# Fitting a nanobody to ribosomal protein uS15

How does a binder grip a surface that is both oily and positively charged? This largely helical site on uS15, a protein of the bacterial small ribosomal subunit, mixes hydrophobic side chains with arginines and lysines. Covering the first kind is favorable, while stripping water from the second has a cost.

Target sequence: MNVSTPETIAAFQKNSNDTGSAPVQIALLTDRINNLTTHFKTHKSDRHSRHGLLKIIRKRQKQLKYLKRTDSEQYYHVIKQLGIRDK

Starting nanobody: EVQLVESGGGTVQPGGSLRLSCEVSGTFSRIDYMGWDRQAPGKQRELVATIIGEDHIIYADSVKGRFAISRDKDKNTVYLEMNNLKPEDTAVYYCDVEVERPGTGRPLFSWGQGTQVTVSS

Modelled complex:
């Protein structure tokens, strides 16, 4: 399920100036992943698009690892809200 | 250089099951994605299922709920379990992968020669 960017940011912001925190970045990256995944369901064999999606997924993984290490309670909240599997 | 060894294709009746496997060997630092495409006669090659990164799985809508993709990280092998097969699943199934070269991390794409899956009454 896709969530619009303003609603996504608002759901995880600590305040109106929060555009770069780990929860906000994870939410934005998840939105991009979901949008690209939807395009792949109609399929074309396209290696460059798969590689692009890989980069976004890896960027989100780095933010998730950081959040889990620094604030595990927030980590579990974020992955539950966004439907991300626990690692 | 990477090498792909595909197996598991064949002929089954509608409703049947098959399991495809594809083992990746050679020189690489990690696997970026593994998956399966297919091409039926007269049709464009299409995605069936893929695992991107560690665990991001995408299925084509036409196979969701019937096919299951998985990987064995210790053997660098991807599997496609195909259940409730239908005549429209008849195609050549291609394993494809992207790996990273050691040292540089530059991507290296490879695909198999394909394995035939035929679903006929």

Residues are numbered sequentially along each chain, not by an antibody scheme. All structures and outcomes here are computed, and none has been confirmed by experiment.

At the start, the nanobody's CDR2 loop lies against target Thr37, Leu53, Leu54 and Ile57, while acidic binder residues pair with target Arg50, Arg58 and Lys87. Each round makes one or more swaps in the baseline, the best design so far.

## H56I

Can isoleucine replace histidine in CDR2? The modelled interaction gets weaker. Binder His56 hydrogen-bonds to target Thr37 and rests against Ile57. Isoleucine offers neither a polar group nor a flat ring, and either loss might matter, but the variant cannot be placed reliably enough to tell.

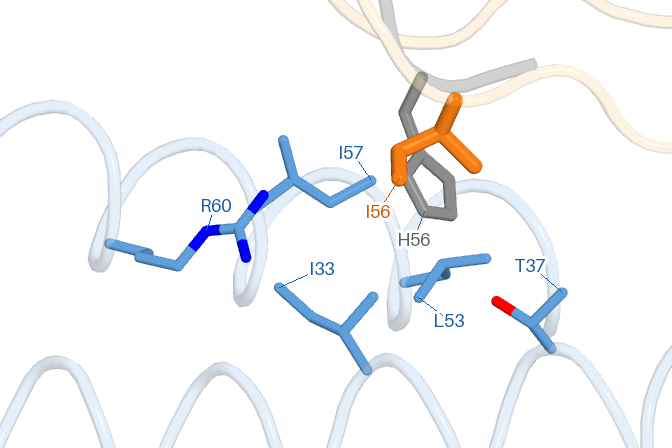
H56I, with the old side chain in gray, the new in orange, and target Ile33, Thr37 and Ile57 in blue. Throughout, dashed lines are the polar contacts of just the one model drawn; the discussion ignores those that don't recur across predictions.

## D32N/I52Q/D96Q

What if each CDR receives a neutral amide? Together these swaps are predicted to impair binding. Binder Asp32 and Asp96 form salt bridges with target Arg58 and Arg50, and binder Ile52 nestles against target Leu53, Leu54 and Ile57. The variant's position is uncertain, and lost charge or lost hydrophobic contact could be responsible.

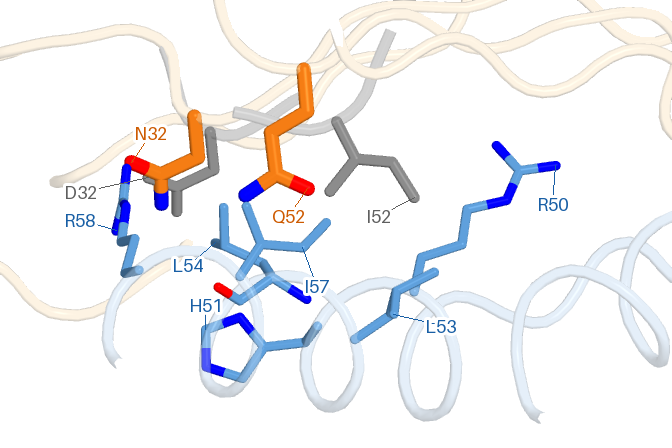
I52Q and D32N laid onto the earlier pose, near target Leu53, Leu54, Ile57 and Arg58.

## R30K/H56R/E100Y

How do lysine in CDR1, arginine in CDR2 and tyrosine in CDR3 fare together? The variant is predicted to bind more weakly, with no dependable placement. In the baseline, target Arg58 lies near binder Arg30 and pairs with binder Glu100. The swaps remove that acid, keep position 30 positive and add a cation at 56, plausibly a poor mix for a basic surface.

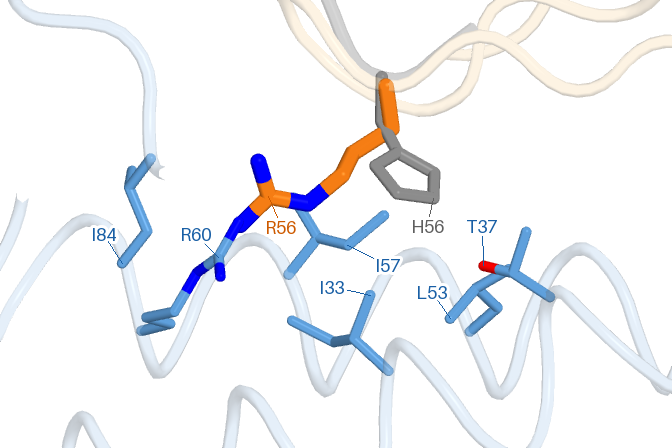
H56R overlaid on the earlier pose, with target Ile33, Thr37, Ile57 and Arg60.

## D32S/I52N

Would small polar residues serve in CDR1 and CDR2? Predicted binding weakens. Serine cannot reproduce binder Asp32's salt bridge to target Arg58, and asparagine seems ill suited to the target leucines around binder Ile52. The new contacts are unresolved, and neither swap can be blamed alone.

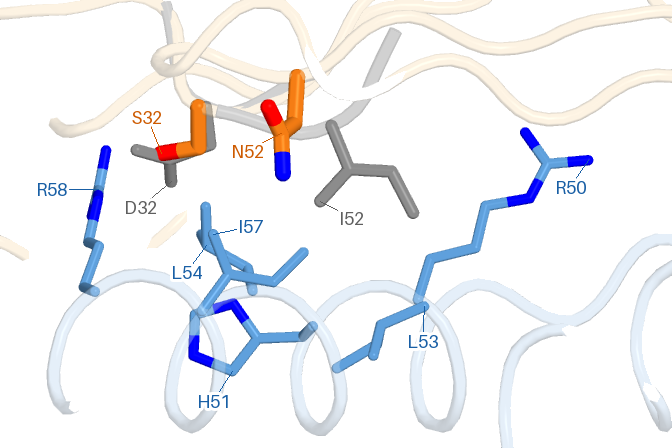
I52N and D32S superimposed on the earlier pose, beside target Leu53, Leu54 and Arg58.

## E54H/I58Y

What do histidine and tyrosine bring to CDR2? The pair weakens the modelled interaction. Binder Glu54 has no consistent partner, whereas binder Ile58 touches target Thr37. Added bulk at 58 or the loss of negative charge could explain this, though no trustworthy arrangement emerges.

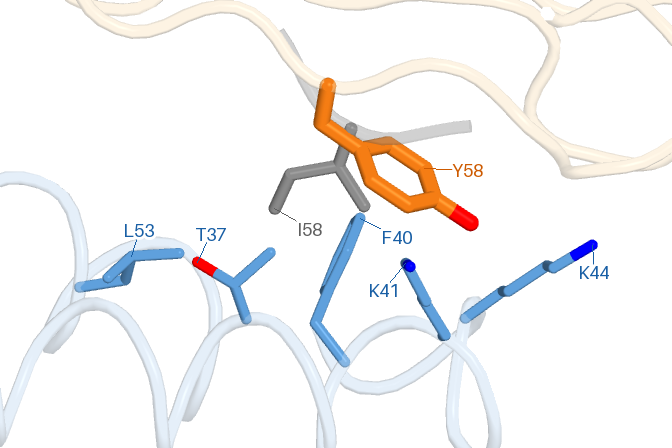
I58Y beside target Thr37, Phe40 and Lys41.

## E98K

Does reversing this CDR3 charge matter? Predicted binding stays about the same, so the baseline stands. Binder Glu98 touches and hydrogen-bonds to target His51. Lysine keeps the contact without the bond, which suggests that this bond contributes little.

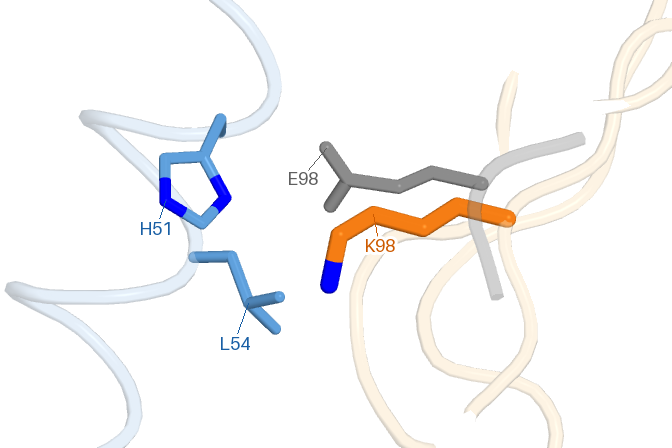
E98K with target His51 and Leu54.

## H56D

Does an acid suit binder position 56? The swap is predicted to impair binding and leaves the placement in doubt. Aspartate can accept hydrogen bonds, but it probably covers target Ile57 less well than the histidine ring does. A basic target need not welcome an acid everywhere.

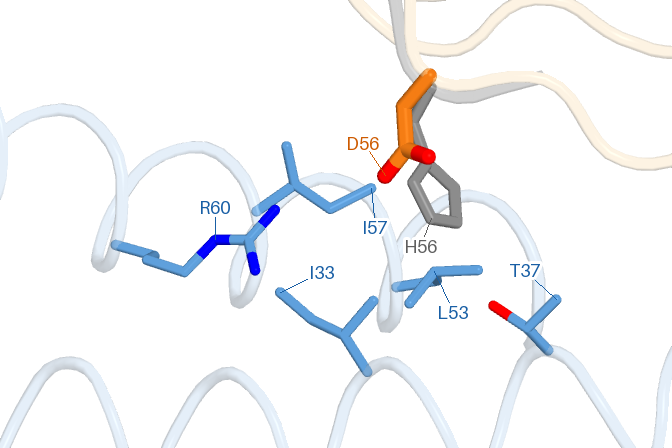
H56D laid onto the earlier pose, among target Ile33, Thr37, Ile57 and Arg60.

## Y33M/H56F

What about methionine in CDR1 with phenylalanine in CDR2? The modelled interaction gets stronger, and this becomes the baseline. Binder Met33 keeps tyrosine's contact with target Arg50 and adds Phe40. Binder Phe56 gives up the hydrogen bond to target Thr37 but lies against both Ile33 and Ile57.

The nanobody also shifts. Its framework Asp37 trades a hydrogen bond with target Ser45 for a salt bridge with Lys44, its Thr50 meets target Phe40, its Lys64 moves away from target Lys41, and its Phe109 leaves target Arg47. Better hydrophobic coverage is a plausible cause, though neither swap is isolated.

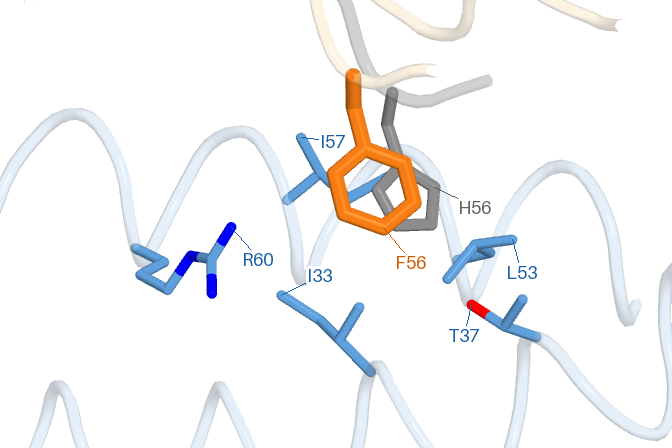
H56F with target Ile33, Thr37 and Ile57.

## I52Y

Can tyrosine take over at CDR2 position 52? This variant is predicted to bind more weakly. Binder Ile52 now touches target Phe40, Leu53, Leu54 and Ile57. Tyrosine gains a hydrogen bond to the backbone of target Arg50, but both it and binder Met33 lose target Phe40, and binder Lys64 again approaches target Lys41. The new bond apparently fails to cover those costs.

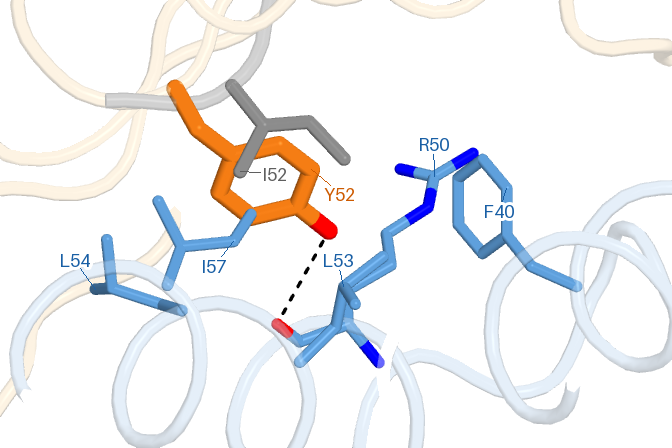
I52Y among target Phe40, Arg50, Leu53, Leu54 and Ile57.

## D32S/F56W/P107Y

What happens when serine in CDR1 accompanies larger rings in CDR2 and CDR3? The modelled interaction is essentially unchanged, and the swaps are not kept. Binder Ser32 retains target Leu54 but loses the bridge to Arg58. Binder Trp56 keeps target Ile33 and Ile57 while hydrogen-bonding to Thr37, and binder Tyr107 adds target Leu54 to proline's contact with His51. Gains and losses may cancel.

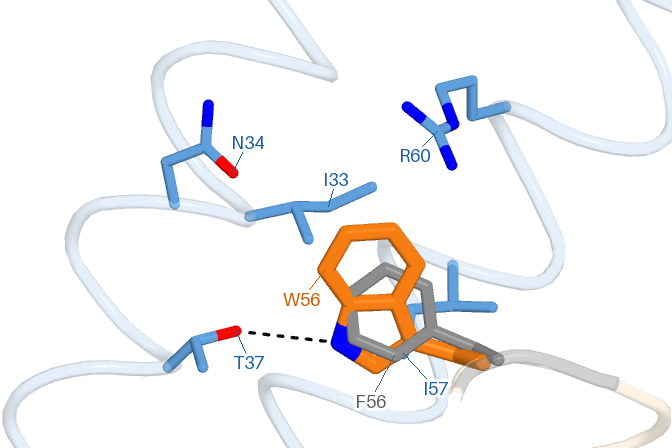
F56W near target Ile33, Thr37 and Ile57.

## E100R

What follows from turning this CDR3 glutamate into arginine? The swap is predicted to improve binding and joins the baseline. Binder Glu100 forms a salt bridge with target Arg58, whereas the arginine only grazes target His51. These contacts do not explain the gain.

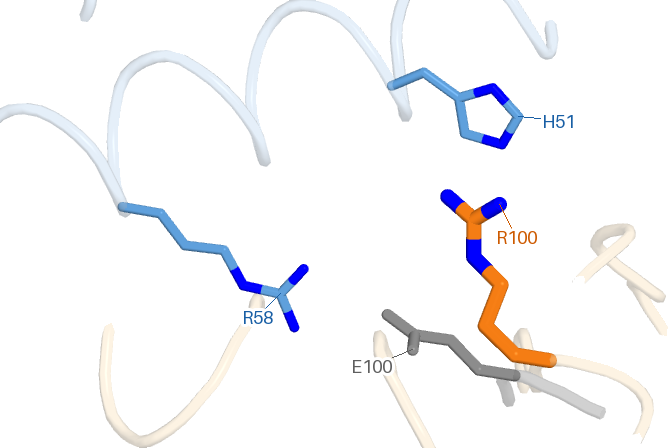
E100R with target His51 and Arg58.

## I58F

How does phenylalanine do at CDR2 position 58? The modelled interaction gets much weaker. Binder Ile58 fits against target Thr37, Phe40 and Lys41. A rigid ring may be too large for that space, although the variant has no reliable geometry to confirm it.

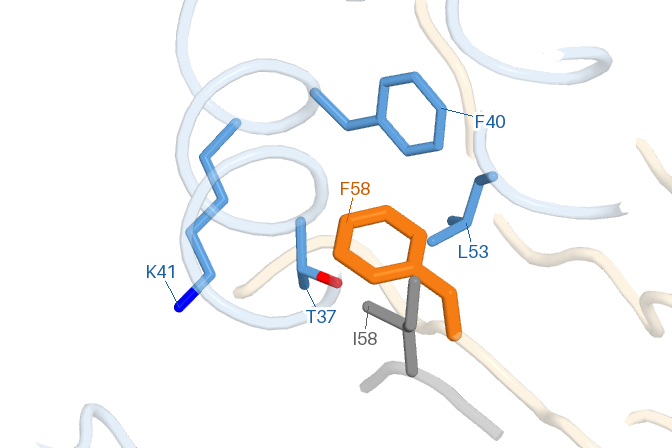
I58F next to target Thr37, Phe40 and Lys41.

## R30E/D32T/I58V

Suppose CDR1's acid moves from 32 to 30 while position 58 shrinks? The design is predicted to bind more tightly, and all three swaps carry forward. Binder Glu30 turns a like-charge encounter with target Arg58 into a salt bridge. Binder Thr32 gives up aspartate's bridge to that arginine but keeps target Leu54, and binder Val58 preserves isoleucine's contacts. Relief of repulsion is a reasonable guess, though the swaps are only tested together.

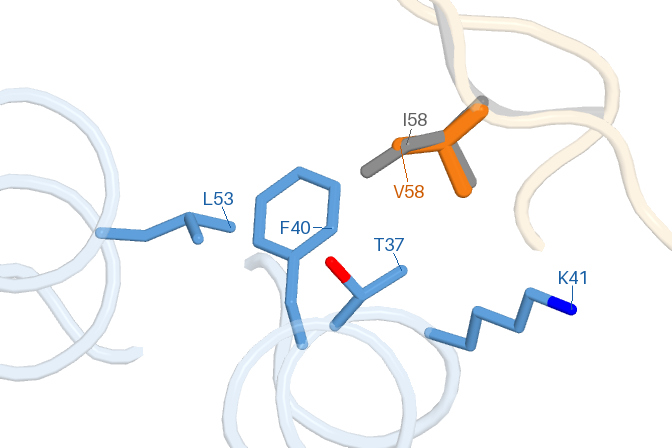
I58V with target Thr37, Phe40 and Lys41.

## T50E

Is a salt bridge worth more than a hydrogen bond at this CDR2 position? Predicted binding hardly moves, so threonine stays. Binder Thr50 hydrogen-bonds to target Lys44, and glutamate pairs with the same lysine. Both touch target Phe40, but in the variant binder Met33 and Leu47 lose that ring, perhaps offsetting any benefit.

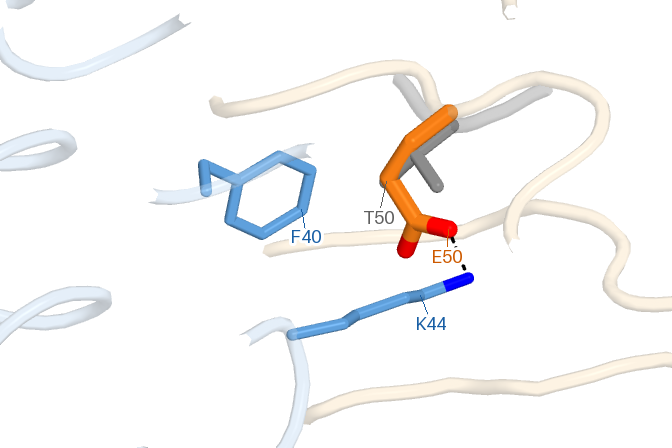
T50E beside target Phe40 and Lys44.

## V58W

What does tryptophan do at binder position 58? It is predicted to impair binding severely. The ring keeps valine's contacts with target Thr37 and Phe40 but loses Lys41, and the nanobody shifts. Binder Met33 leaves target Phe40, and binder Asp37 and Leu47 lose interactions with target Lys44. New contacts with target Arg50 apparently cannot compensate. As with phenylalanine, excess bulk seems the likely cause.

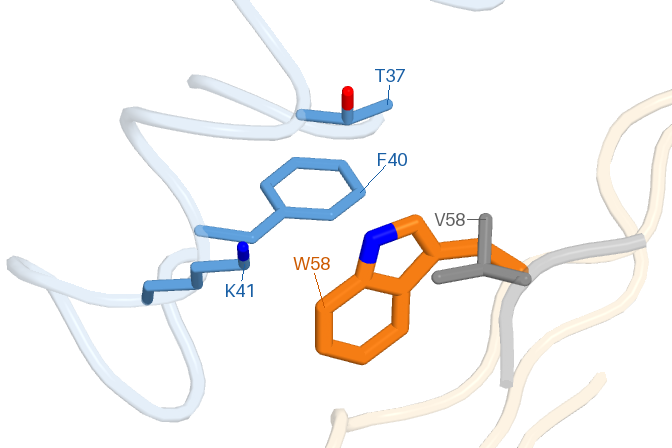
V58W near target Thr37, Phe40 and Lys41.

## M33V

Can valine stand in for methionine in CDR1? The variant is predicted to bind far more weakly. Binder Val33 still meets target Arg50 but no longer Phe40. Binder Thr50 also lets go of target Lys44, and binder Glu98 loses a salt bridge it has by now formed with target Arg50. Position 33 appears to need reach that a short, branched side chain lacks.

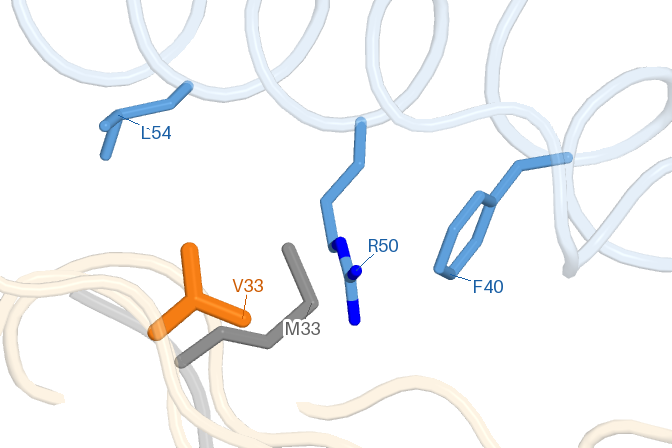
M33V with target Phe40, Arg50 and Leu54.

## G53F

What if a CDR2 glycine gains a ring? Modelled binding remains about level, and glycine is retained. Binder Gly53 just brushes target Leu54, while phenylalanine reaches target Leu54, Ile57, Arg58 and Gln61. Meanwhile binder Thr32 loses target Leu54, and binder Thr50 sits less snugly against target Lys44. Contact gained in one place may simply displace contact elsewhere.

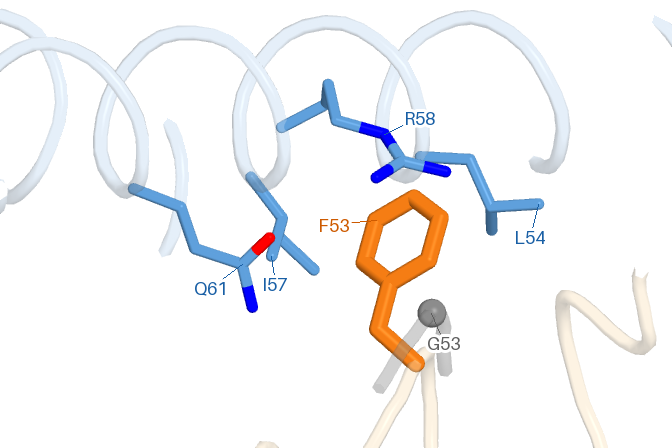
G53F among target Leu54, Ile57, Arg58 and Gln61.

## F109D

How does aspartate compare with phenylalanine in CDR3? The modelled interaction gets stronger, and the swap is kept. Binder Phe109 leans on target Arg50, whereas aspartate forms salt bridges with both target Arg47 and Arg50. Binder Pro107 also gains contact with target Arg47. An acid seems to suit these neighboring arginines better than a ring does.

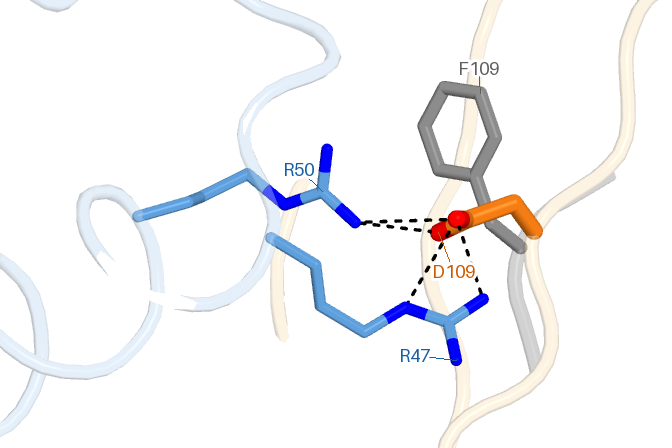
F109D with target Arg47 and Arg50.

## The resulting design

The best design carries R30E/D32T/Y33M/H56F/I58V/E100R/F109D. It is predicted to bind far more tightly than the starting nanobody, and its interface is modelled with confidence.

Final sequence: EVQLVESGGGTVQPGGSLRLSCEVSGTFSEITMMGWDRQAPGKQRELVATIIGEDFIVYADSVKGRFAISRDKDKNTVYLEMNNLKPEDTAVYYCDVEVRRPGTGRPLDSWGQGTQVTVSS

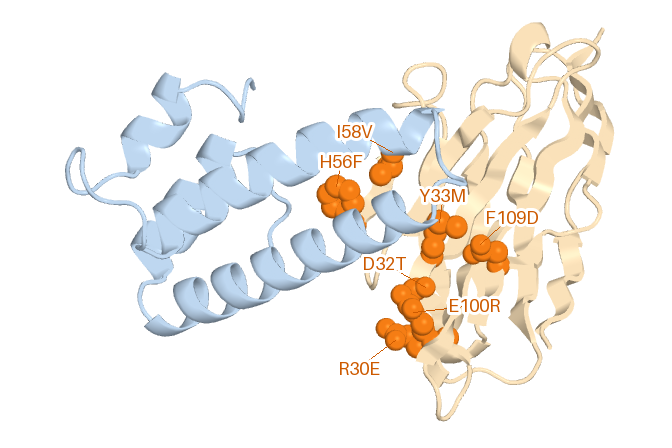
The whole final complex, with the target in pale blue, the binder in pale orange, and side chains that differ from the start as orange spheres.

## What uS15 wants from a binder

The predictions favor a hydrophobic center with carefully sized side chains. Binder Ile52 covers target Phe40, Leu53, Leu54 and Ile57, and a long, flexible methionine at binder position 33 reaches target Phe40 and Arg50. Binder position 56 does best with an aromatic ring beside target Ile33 and Ile57. Binder position 58 favors valine or isoleucine against target Thr37, Phe40 and Lys41.

Around that center, the favored design sets acids against particular cations. Binder Glu30 pairs with target Arg58, binder Asp37 and Asp96 with target Lys44, binder Asp55 with target Lys87, and binder Asp61 with target Lys41. Binder Asp109 spans target Arg47 and Arg50, sharing the latter with binder Glu98. Most of these pairs are not tested individually, and acids are not always preferred: arginine outperforms glutamate at binder position 100.

On the binder, the predictions argue against aromatic bulk at 58, valine at 33, isoleucine or aspartate at 56, and tyrosine at 52, where polar amides are also suspect but appear only alongside other swaps. They favor judging every new contact together with what its neighbors lose, especially around target Phe40 and Lys44.